Design review: a nanobody against a helix-turn-helix protein from Burkholderiales

The target is a helix-turn-helix protein from Burkholderiales, possibly one domain of a longer chain: MLLNFTITPTRLIDLAKYKSGMELQEMAQELGYDKTRITKLKNGKCALTPTEVKYYADKAGLPFEQTICELELWKNPAAAKVWGVELSAANP
The starting binder is a nanobody, numbered here straight along the chain rather than by an antibody scheme: EVQLVESGGGLVQAGESLRLSCAASGSLALFSNVGWYRQPPGKQREGVAAIFSYGIIFYAESVKGRFAISKANAKNTVYLQMNSLRPEDTAVYYCKVSLNDVGYWGQGTQVTVSS

Computed backbone of the complex, before any changes:
């Protein structure tokens, strides 16, 4: 198990903010986001694109492949059987 | 505008403890996150510990079990309790808070751990 907490879009972004010392707006500027996307990300109500997952995972020091898989399982836990993986447990 | 003042740094021997304090000019309850960062000599700044929303707390792997971050909203102060200090903990320690998507940094306090 590579991650020590249940990964969600909000928690991934928070970890990226913590590790880099950047604010979301600074990271969003690097990604070219407009204000609407930033608002959606702050509310935690949207899925991340693969490009976003790669960016935030790199900032957070997490492996991209496992991060995107765990985010997919967060979205659809029933997919664990299809993917042959177990869901990670979060520990703050 | 938020002003941060760190205190509590100094020279200690390995195995001793220090408690860092960061007094903020604004209300801690309004900050979306608060944390401590450090810059070891000749290295890039790195995260040490941070408190985020909903009780989420991050620690650097190298300090887990030895350091504890806390905050006292009534005193507008963030703390870093550093136990079992090691020479590799030597760094300038910075307090950081986030308010309305703006990061504010303190000036830093030196921590030096001799063997």
């Amino acid at each position: 198990m590579l991650l020590n907490f249940t990964i969600t879009p909000t928690r991934l972004i928070d970890l990226a903010k913590y590790k880099s010392g950047m604010e979301l707006q600074e990271m969003a500027q690097e990604l070219g986001y407009d204000k609407t996307r930033i608002t959606k990300l702050k509310n935690g109500k949207c899925a991340l694109t693969p490009t976003e997952v790669k960016y935030y995972a790199d900032k957070a020091g997490l492996p991209f492949e496992q991060t995107i898989c765990e985010l997919e399982l967060w979205k659809n836990p029933a997919a664990a059987k299809v993917w042959g993986v177990e869901l990670s447990a979060a520990n703050p | 505008e938020v002003q941060l003042v760190e205190s509590g740094g100094g020279l200690v021997q390995a195995g001793e403890s220090l408690r860092l304090s960061c007094a903020a000019s604004g209300s801690l309850a309004l900050f979306s996150n608060v944390g401590w960062y450090r810059q070891p000599p000749g290295k890039q700044r790195e995260g040490v510990a941070a408190i985020f929303s909903y009780g989420i707390i991050f620690y650097a792997e190298s300090v887990k079990g030895r350091f504890a971050i806390s905050k006292a909203n009534a005193k507008n102060t963030v703390y870093l309790q550093m136990n079992s200090l090691r020479p590799e903990d030597t760094a300038v320690y910075y307090c950081k808070v986030s308010l309305n998507d703006v990061g504010y940094w303190g000036q830093g306090t030196q921590v030096t751990v001799s063997s």
All structures and binding outcomes described here are computed predictions; none has been measured.

The first design makes four swaps, N33D/A50M/F52M/I56T, one in CDR1 and three in CDR2. The binder bearing them is predicted to outperform the starting design. Asn33 only grazes the target's Lys17, whereas Asp33 forms a salt bridge with it, despite sitting close to the like-charged Glu23. Met50 stays against the target's Tyr18, as Ala50 did. Met52 keeps Phe52's contact with Asp14 but gives up Lys17 and Tyr18, and Thr56 loses most of Ile56's contact with Arg11. The new charge pair is the likeliest asset, though nothing here separates the four swaps. All four carry forward.

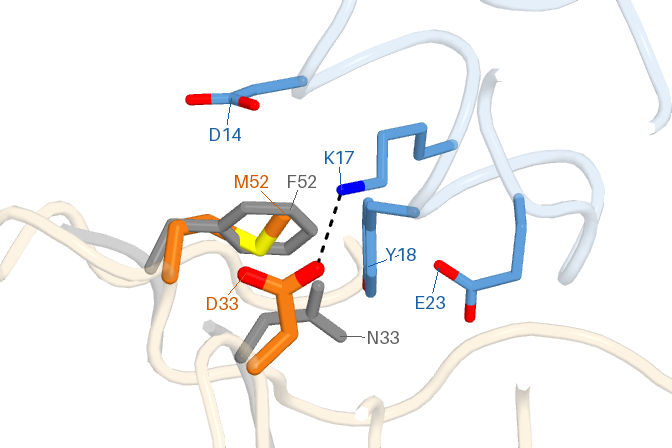
N33D and F52M beside the target's Asp14, Lys17, Tyr18 and Glu23, with the old side chains in gray, the new ones in orange and the target's residues in blue. Here and below, any dashes link polar atoms that lie close in one sampled model; the text goes by what most predictions agree on, which may be fewer bonds.

The next design changes CDR1 position 33 again, with D33R. Once it is introduced, the predicted interaction between binder and target weakens sharply. Asp33 had been paired with the target's Lys17; with Arg33 the model no longer settles on a trustworthy binding arrangement, so no replacement contacts can be read. A positive side chain facing a lysine would be expected to repel it, and that probably outweighs any relief near Glu23. The incumbent keeps Asp33.

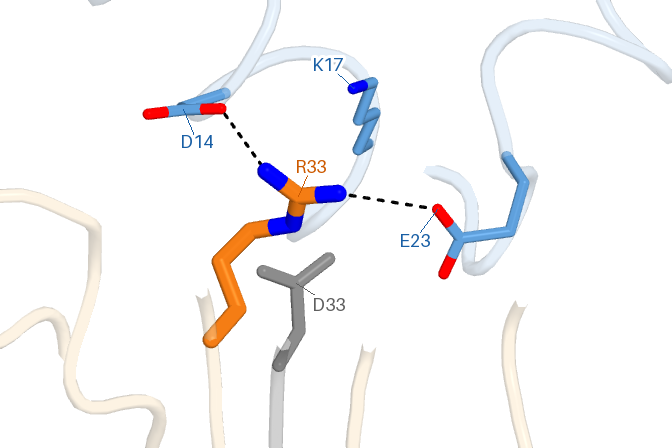
D33R beside the target's Asp14, Lys17 and Glu23.

Two more CDR2 positions change together in Y54S/Y59I. The variant's affinity probably rises above the incumbent's. Tyr54 has no lasting contact with the target, while Ser54 hydrogen-bonds to the target's Asp14. At position 59, tyrosine and isoleucine alike make only a slight contact with Tyr18. The gain may come from the small polar serine finding a partner in the acidic Asp14, but the two swaps arrive together and the credit stays shared for now. Both join the incumbent.

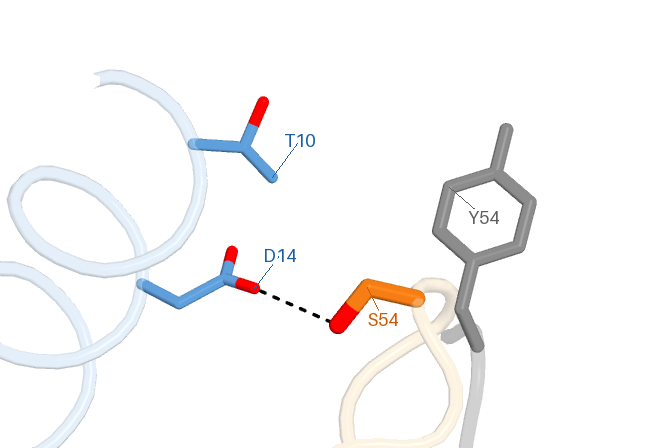
Y54S beside the target's Thr10 and Asp14.

S98A is a single swap in CDR3, facing the loop that holds the target's Glu23. Against the incumbent, it likely wins on binding. Ser98 hydrogen-bonds to Glu23; Ala98 gives that up and rests against the same residue instead. Asp33 and Lys96 of the binder also settle against Glu23, and Asp101 reaches Leu24. A possible reading is that burying serine's polar group costs more than its hydrogen bond returns. Ala98 carries forward.

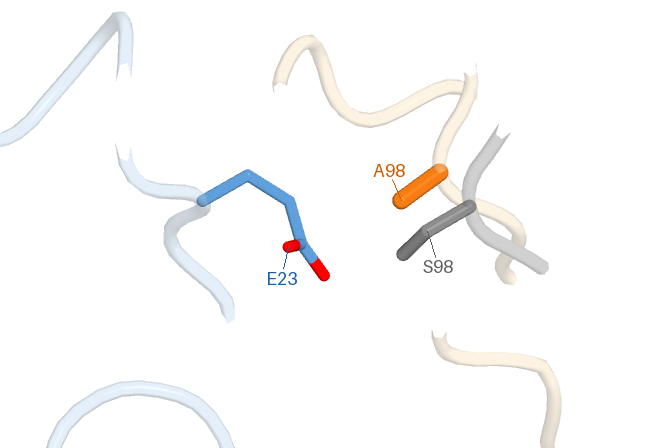
S98A beside the target's Glu23.

L30R places a long, charged side chain in CDR1. The model says it leaves the interface with the target intact. Neither Leu30 nor Arg30 has a steady contact with the target, so even a large change of character has little to act on here, which probably explains the tie. The incumbent keeps Leu30.

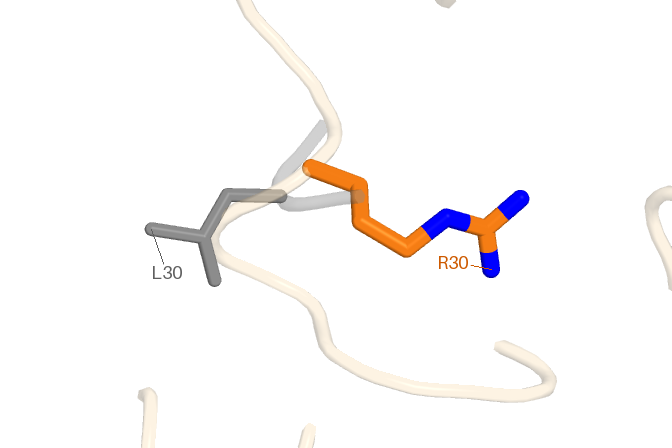
L30R, with no target residue close enough to be drawn.

The next design returns three positions to their starting residues and puts a new one at 33: D33S/M50A/M52F/A98S. Curator note: with these in place, the binder plausibly binds the target far worse. Ser33 has no steady contact where Asp33 held the target's Lys17. Ala50 still meets Tyr18, Phe52 regains Tyr18 while keeping Asp14 and Lys17, and Ser98 recovers its hydrogen bond to Glu23. Elsewhere, Lys96 loses its packing against Glu23, and Asp101 loses both Leu24 and a backbone hydrogen bond with Gln25. The missing charge at 33 is a plausible main cost, but the swaps are not separated. None is kept.

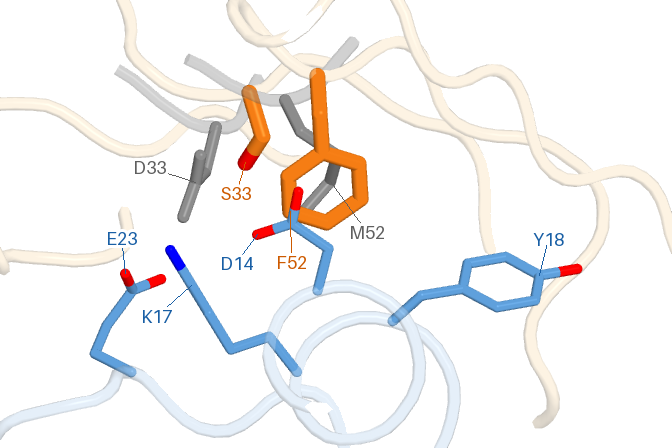
D33S and M52F beside the target's Asp14, Lys17, Tyr18 and Glu23.

M50A/S54G/I59Y/A98S changes three CDR2 positions and one in CDR3, leaving Asp33 alone. The binder bearing these swaps is predicted to underperform the incumbent. Gly54 has no side chain with which to keep Ser54's hydrogen bond to the target's Asp14. Ala50 and Tyr59 touch Tyr18 much as their predecessors did, and Ser98 again hydrogen-bonds to Glu23. Asp33 and Lys96 lose their packing against Glu23, and Met52 loses Lys17. The lost bond at 54 and the return of Ser98 are both candidates for the cost. The incumbent stands.

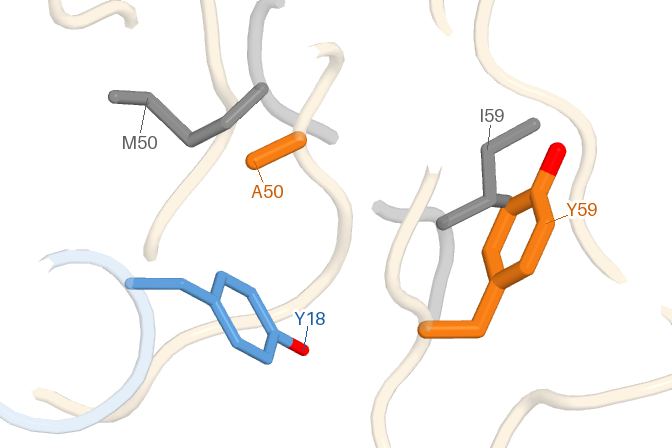
M50A and I59Y beside the target's Tyr18.

I59Y is then tried alone in CDR2. Once it is introduced, the predicted interaction between binder and target persists essentially unaltered. Ile59 and Tyr59 both make just a slight contact with the target's Tyr18, so the choice between them probably matters little. By inference, this shifts the likely credit for the earlier Y54S/Y59I gain towards Ser54. Ile59 stays in the incumbent.

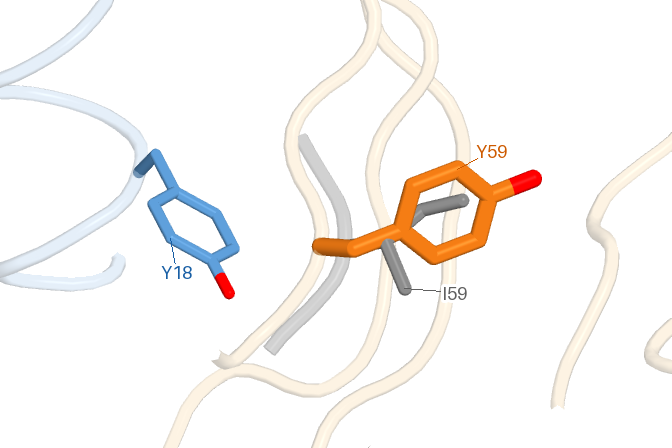
I59Y beside the target's Tyr18.

A29S is a small change in CDR1, adding one polar group. The variant's affinity probably stays level with the incumbent's. Neither Ala29 nor Ser29 has a steady contact with the target, and so modest a swap away from the interface would be expected to do little. Ala29 stays.

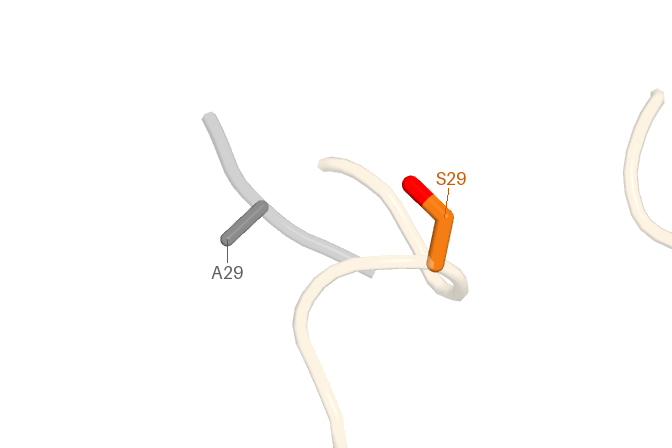
A29S, with the old binder laid onto the new pose and no target residue close enough to be drawn.

D33H/M52Y/T56R/A98K brings larger or more basic side chains to CDR1, CDR2 and CDR3 at once. Against the incumbent, it likely loses on binding by a wide margin. The incumbent's Asp33 pairs with the target's Lys17, Met52 packs against Asp14 and Lys17, Thr56 makes a slight contact with Asp14, and Ala98 lies against Glu23. The variant gives no dependable pose, so the new contacts are unknown. Losing the acid opposite Lys17 is one likely cost; the other three swaps cannot be judged from this result. The incumbent is unchanged.

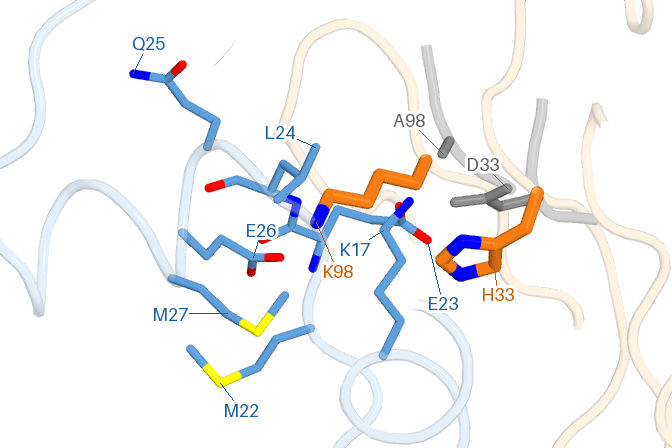
D33H and A98K, with the variant laid onto the earlier design's pose, beside the target's Lys17, Met22, Glu23, Leu24, Gln25, Glu26 and Met27.

F58L/V102R pairs a CDR2 swap with one in CDR3. The model says it leaves the interface with the target intact. Leu58 keeps all of Phe58's contacts, with the target's Asp14, Leu15 and Tyr18, and Arg102 lies against Gln25 as Val102 did. Leucine is still greasy enough for the spot, and arginine's long chain can evidently rest against a polar glutamine. A small gain and a small loss could be cancelling, since the two were tested together. The incumbent keeps Phe58 and Val102.

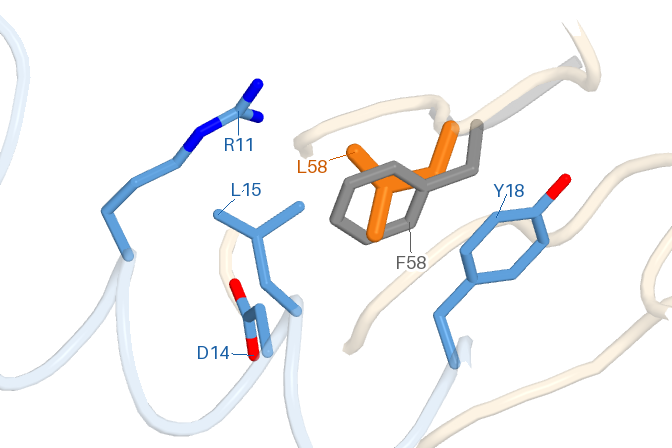
F58L beside the target's Arg11, Asp14, Leu15 and Tyr18.

S53N exchanges one small polar CDR2 side chain for a slightly larger one. Curator note: with it in place, the binder plausibly binds the target the same. Neither Ser53 nor Asn53 has a steady contact with the target, which probably accounts for the tie even though position 54 next door does make one. Ser53 stays.

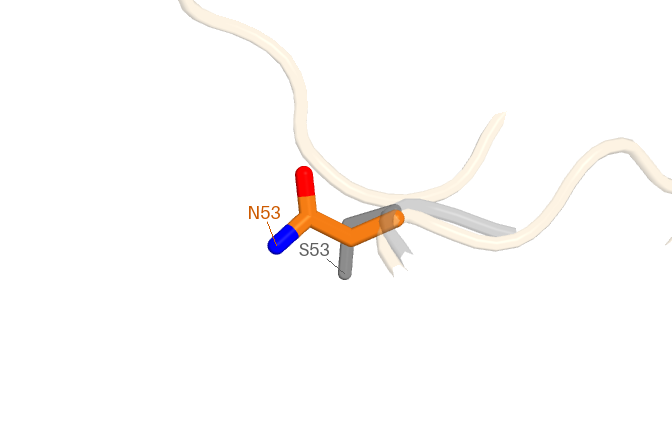
S53N, with no target residue close enough to be drawn.

M52H tests CDR2 position 52 by itself. The binder bearing it is predicted to underperform the incumbent by a large margin. Met52 packs against the target's Asp14 and Lys17; with His52 the model finds no binding arrangement it can stand behind. Histidine is more polar than methionine and lacks its flexible, greasy chain, so it is probably a poorer filler for this contact. Because the swap stands alone, the predicted loss belongs to position 52. Met52 stays.

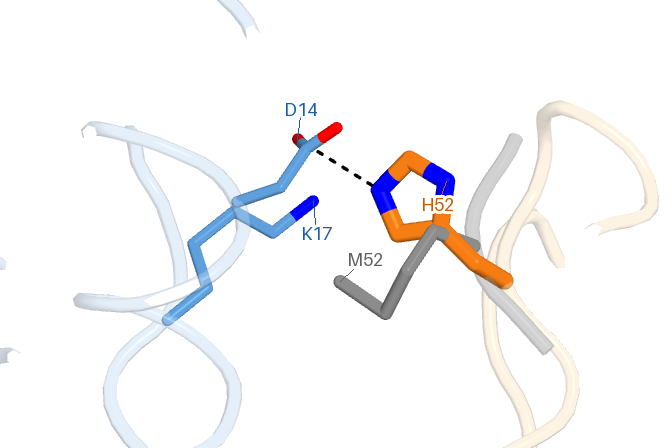
M52H beside the target's Asp14 and Lys17.

D33R/A98Y/D101W/V102R joins one CDR1 swap to three in CDR3. Once these are introduced, the predicted interaction between binder and target weakens severely. Asp101 is a busy residue in the incumbent: it forms a salt bridge with the target's Lys42, packs against Lys42 and Leu24, and shares a backbone hydrogen bond with Gln25. No reliable pose emerges to show what Trp101 does instead. D33R alone already carried a large predicted loss, so it may be enough to explain this one, and the CDR3 swaps remain unresolved. The incumbent is unchanged.

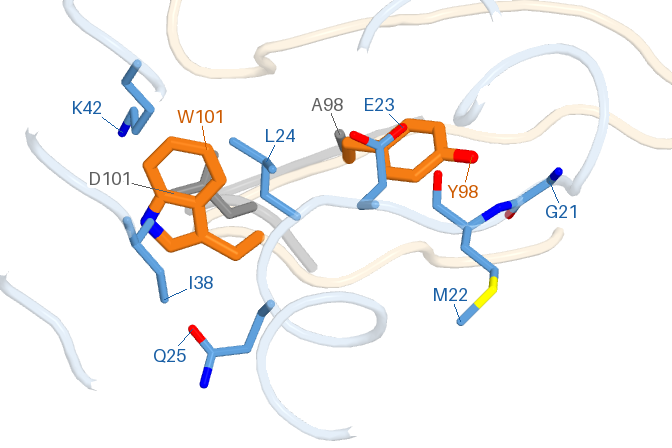
A98Y and D101W, with the variant laid onto the earlier design's pose, beside the target's Gly21, Met22, Glu23, Leu24, Gln25, Ile38 and Lys42.

S54G/T56A/A98V/D101N makes gentler changes in size across CDR2 and CDR3. The variant's affinity probably sinks far below the incumbent's. Here the contacts can be read. Asn101 keeps Asp101's packing and backbone bond but, being neutral, loses the salt bridge with the target's Lys42. Gly54 drops the hydrogen bond to Asp14. Val98 still rests against Glu23, and Ala56 makes only a slight contact, now with Arg11. Asp33, Met52 and Trp105 each lose a packing contact, while Phe58 gains Arg11. The two lost polar links are the plainest candidates, in unknown proportion. Nothing carries forward.

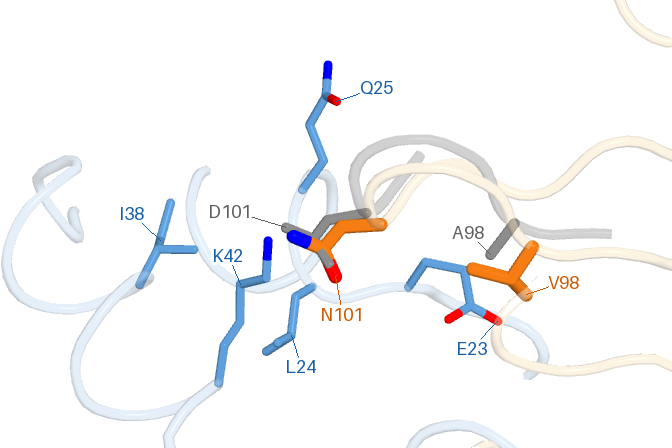
A98V and D101N beside the target's Glu23, Leu24, Gln25, Ile38 and Lys42.

I59A/A98Y/D101V/G103N alters one CDR2 position and three in CDR3. Against the incumbent, it likely loses on binding, and heavily. Ile59 and Gly103 make only slight contacts, the first with the target's Tyr18 and the second with Glu23 and Glu26. Asp101 has far more to lose, since valine cannot form its salt bridge with Lys42. That is a reasonable suspect, as is the bulk of Tyr98, but the pose is too uncertain to choose between them. The incumbent stands.

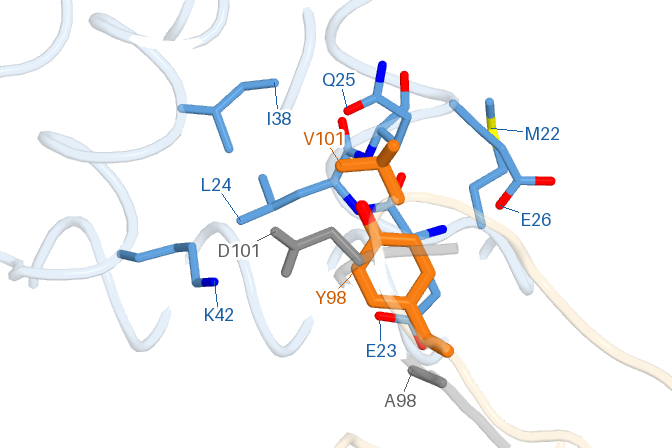
A98Y and D101V, with the variant laid onto the earlier design's pose, beside the target's Met22, Glu23, Leu24, Gln25, Glu26, Ile38 and Lys42.

A98G removes the last of the side chain at CDR3 position 98. The model says it leaves the interface with the target intact. Ala98 packs against the target's Glu23, while Gly98 makes only a slight contact there. Alanine's small patch of packing is therefore probably not essential, which fits the idea that the earlier S98A gain owed more to losing serine's polar group than to adding contact. Ala98 stays.

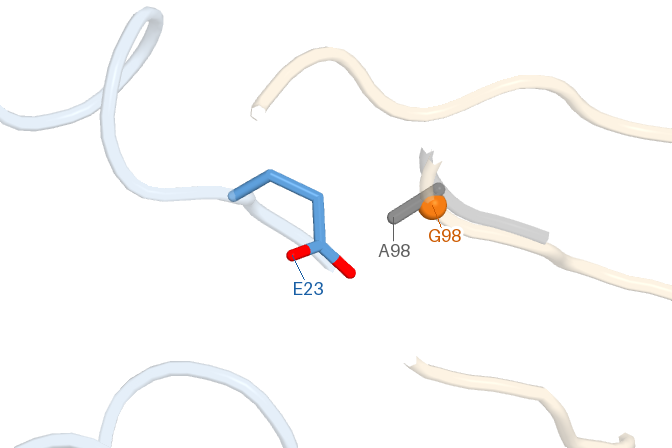
A98G beside the target's Glu23.

D33H/I59M/D101Q/G103Q replaces both of the binder's acids at this interface and adds bulk at 103. Curator note: with these in place, the binder plausibly binds the target far worse. Asp33 and Asp101 hold the target's Lys17 and Lys42 in the incumbent, and glutamine, being neutral, cannot replace the second salt bridge. The model offers no pose firm enough to show what His33 or the others do. Weakened charge pairing is the likely theme, though the shares are unknown. The incumbent is unchanged.

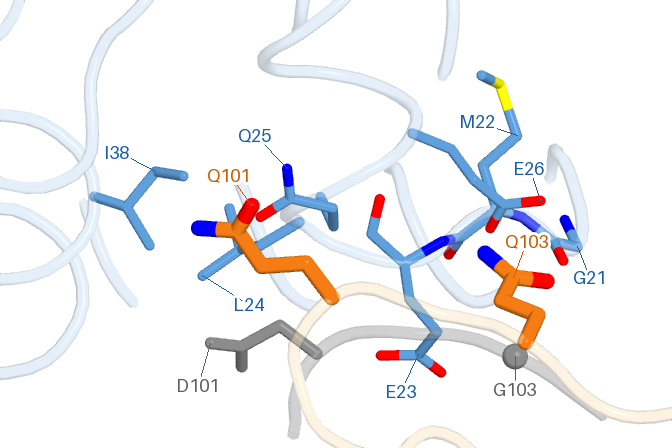
D101Q and G103Q, with the variant laid onto the earlier design's pose, beside the target's Gly21, Met22, Glu23, Leu24, Gln25, Glu26 and Ile38.

M52R/K96S/D101F/G103Y alters one CDR2 position and three in CDR3. The binder bearing these swaps is predicted to underperform the incumbent by a large margin. Lys96 uses its side chain to hydrogen-bond to the backbone of the target's Gly21 and to form a salt bridge with Glu23; serine is too short and uncharged to do the same. Phe101 likewise gives up the charge that pairs with Lys42. No trustworthy pose is available, and the four effects cannot be separated. None is adopted.

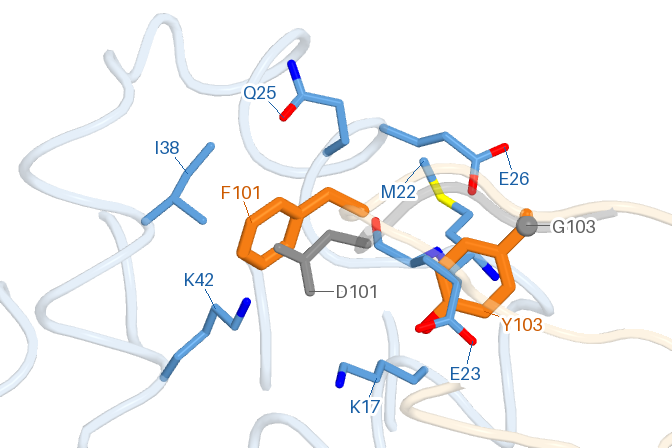
D101F and G103Y, with the variant laid onto the earlier design's pose, beside the target's Lys17, Met22, Glu23, Gln25, Glu26, Ile38 and Lys42.

The overall best is therefore the design reached with S98A, predicted to bind far better than the starting binder, on an interface modelled with moderate confidence. It carries N33D, A50M, F52M, Y54S, I56T, Y59I and S98A: EVQLVESGGGLVQAGESLRLSCAASGSLALFSDVGWYRQPPGKQREGVAMIMSSGTIFIAESVKGRFAISKANAKNTVYLQMNSLRPEDTAVYYCKVALNDVGYWGQGTQVTVSS

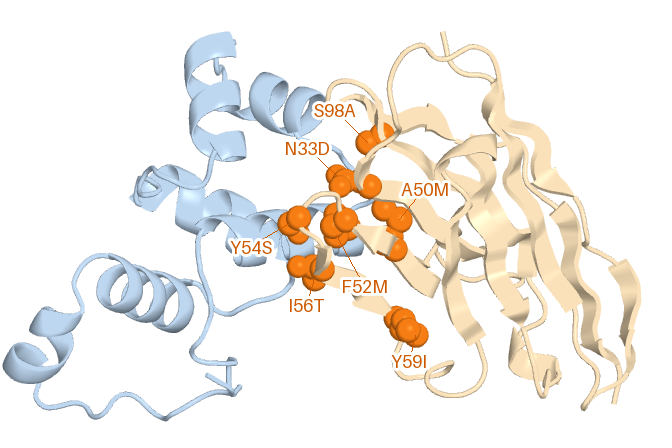
The whole final complex, with the target in pale blue, the binder in pale orange and the side chains that differ from the start shown as orange spheres.

What this target wants, as far as the predictions go, is a binder that matches its charges and packs closely around Tyr18. Position 33 favors aspartate opposite the target's Lys17; arginine alone is predicted to be very costly, and serine and histidine appear only in losing combinations. Position 101 also seems to want aspartate, for Lys42, and position 96 lysine, for Glu23 and the backbone of Gly21, but changes at both were tested only in groups. Position 52 favors methionine, with histidine clearly disfavored. Position 54 probably favors serine, which can hydrogen-bond to Asp14. Position 98 favors alanine or glycine over serine, and larger side chains there appear only in losing groups. Position 58 needs a greasy side chain, and leucine seems to serve about as well as phenylalanine. Met50 packs on Tyr18, but its own value over alanine is unresolved. In the framework, Tyr37, Gly47 and Ala60 hydrogen-bond to the target around Tyr18 and are best left alone, though none was tested. Positions 29, 30, 53 and 59 tolerated the single swaps tried and offer little leverage. The main things to avoid are positive charge facing Lys17, loss of the acids at 33 and 101, and several CDR3 changes at once, which leave a predicted loss hard to trace.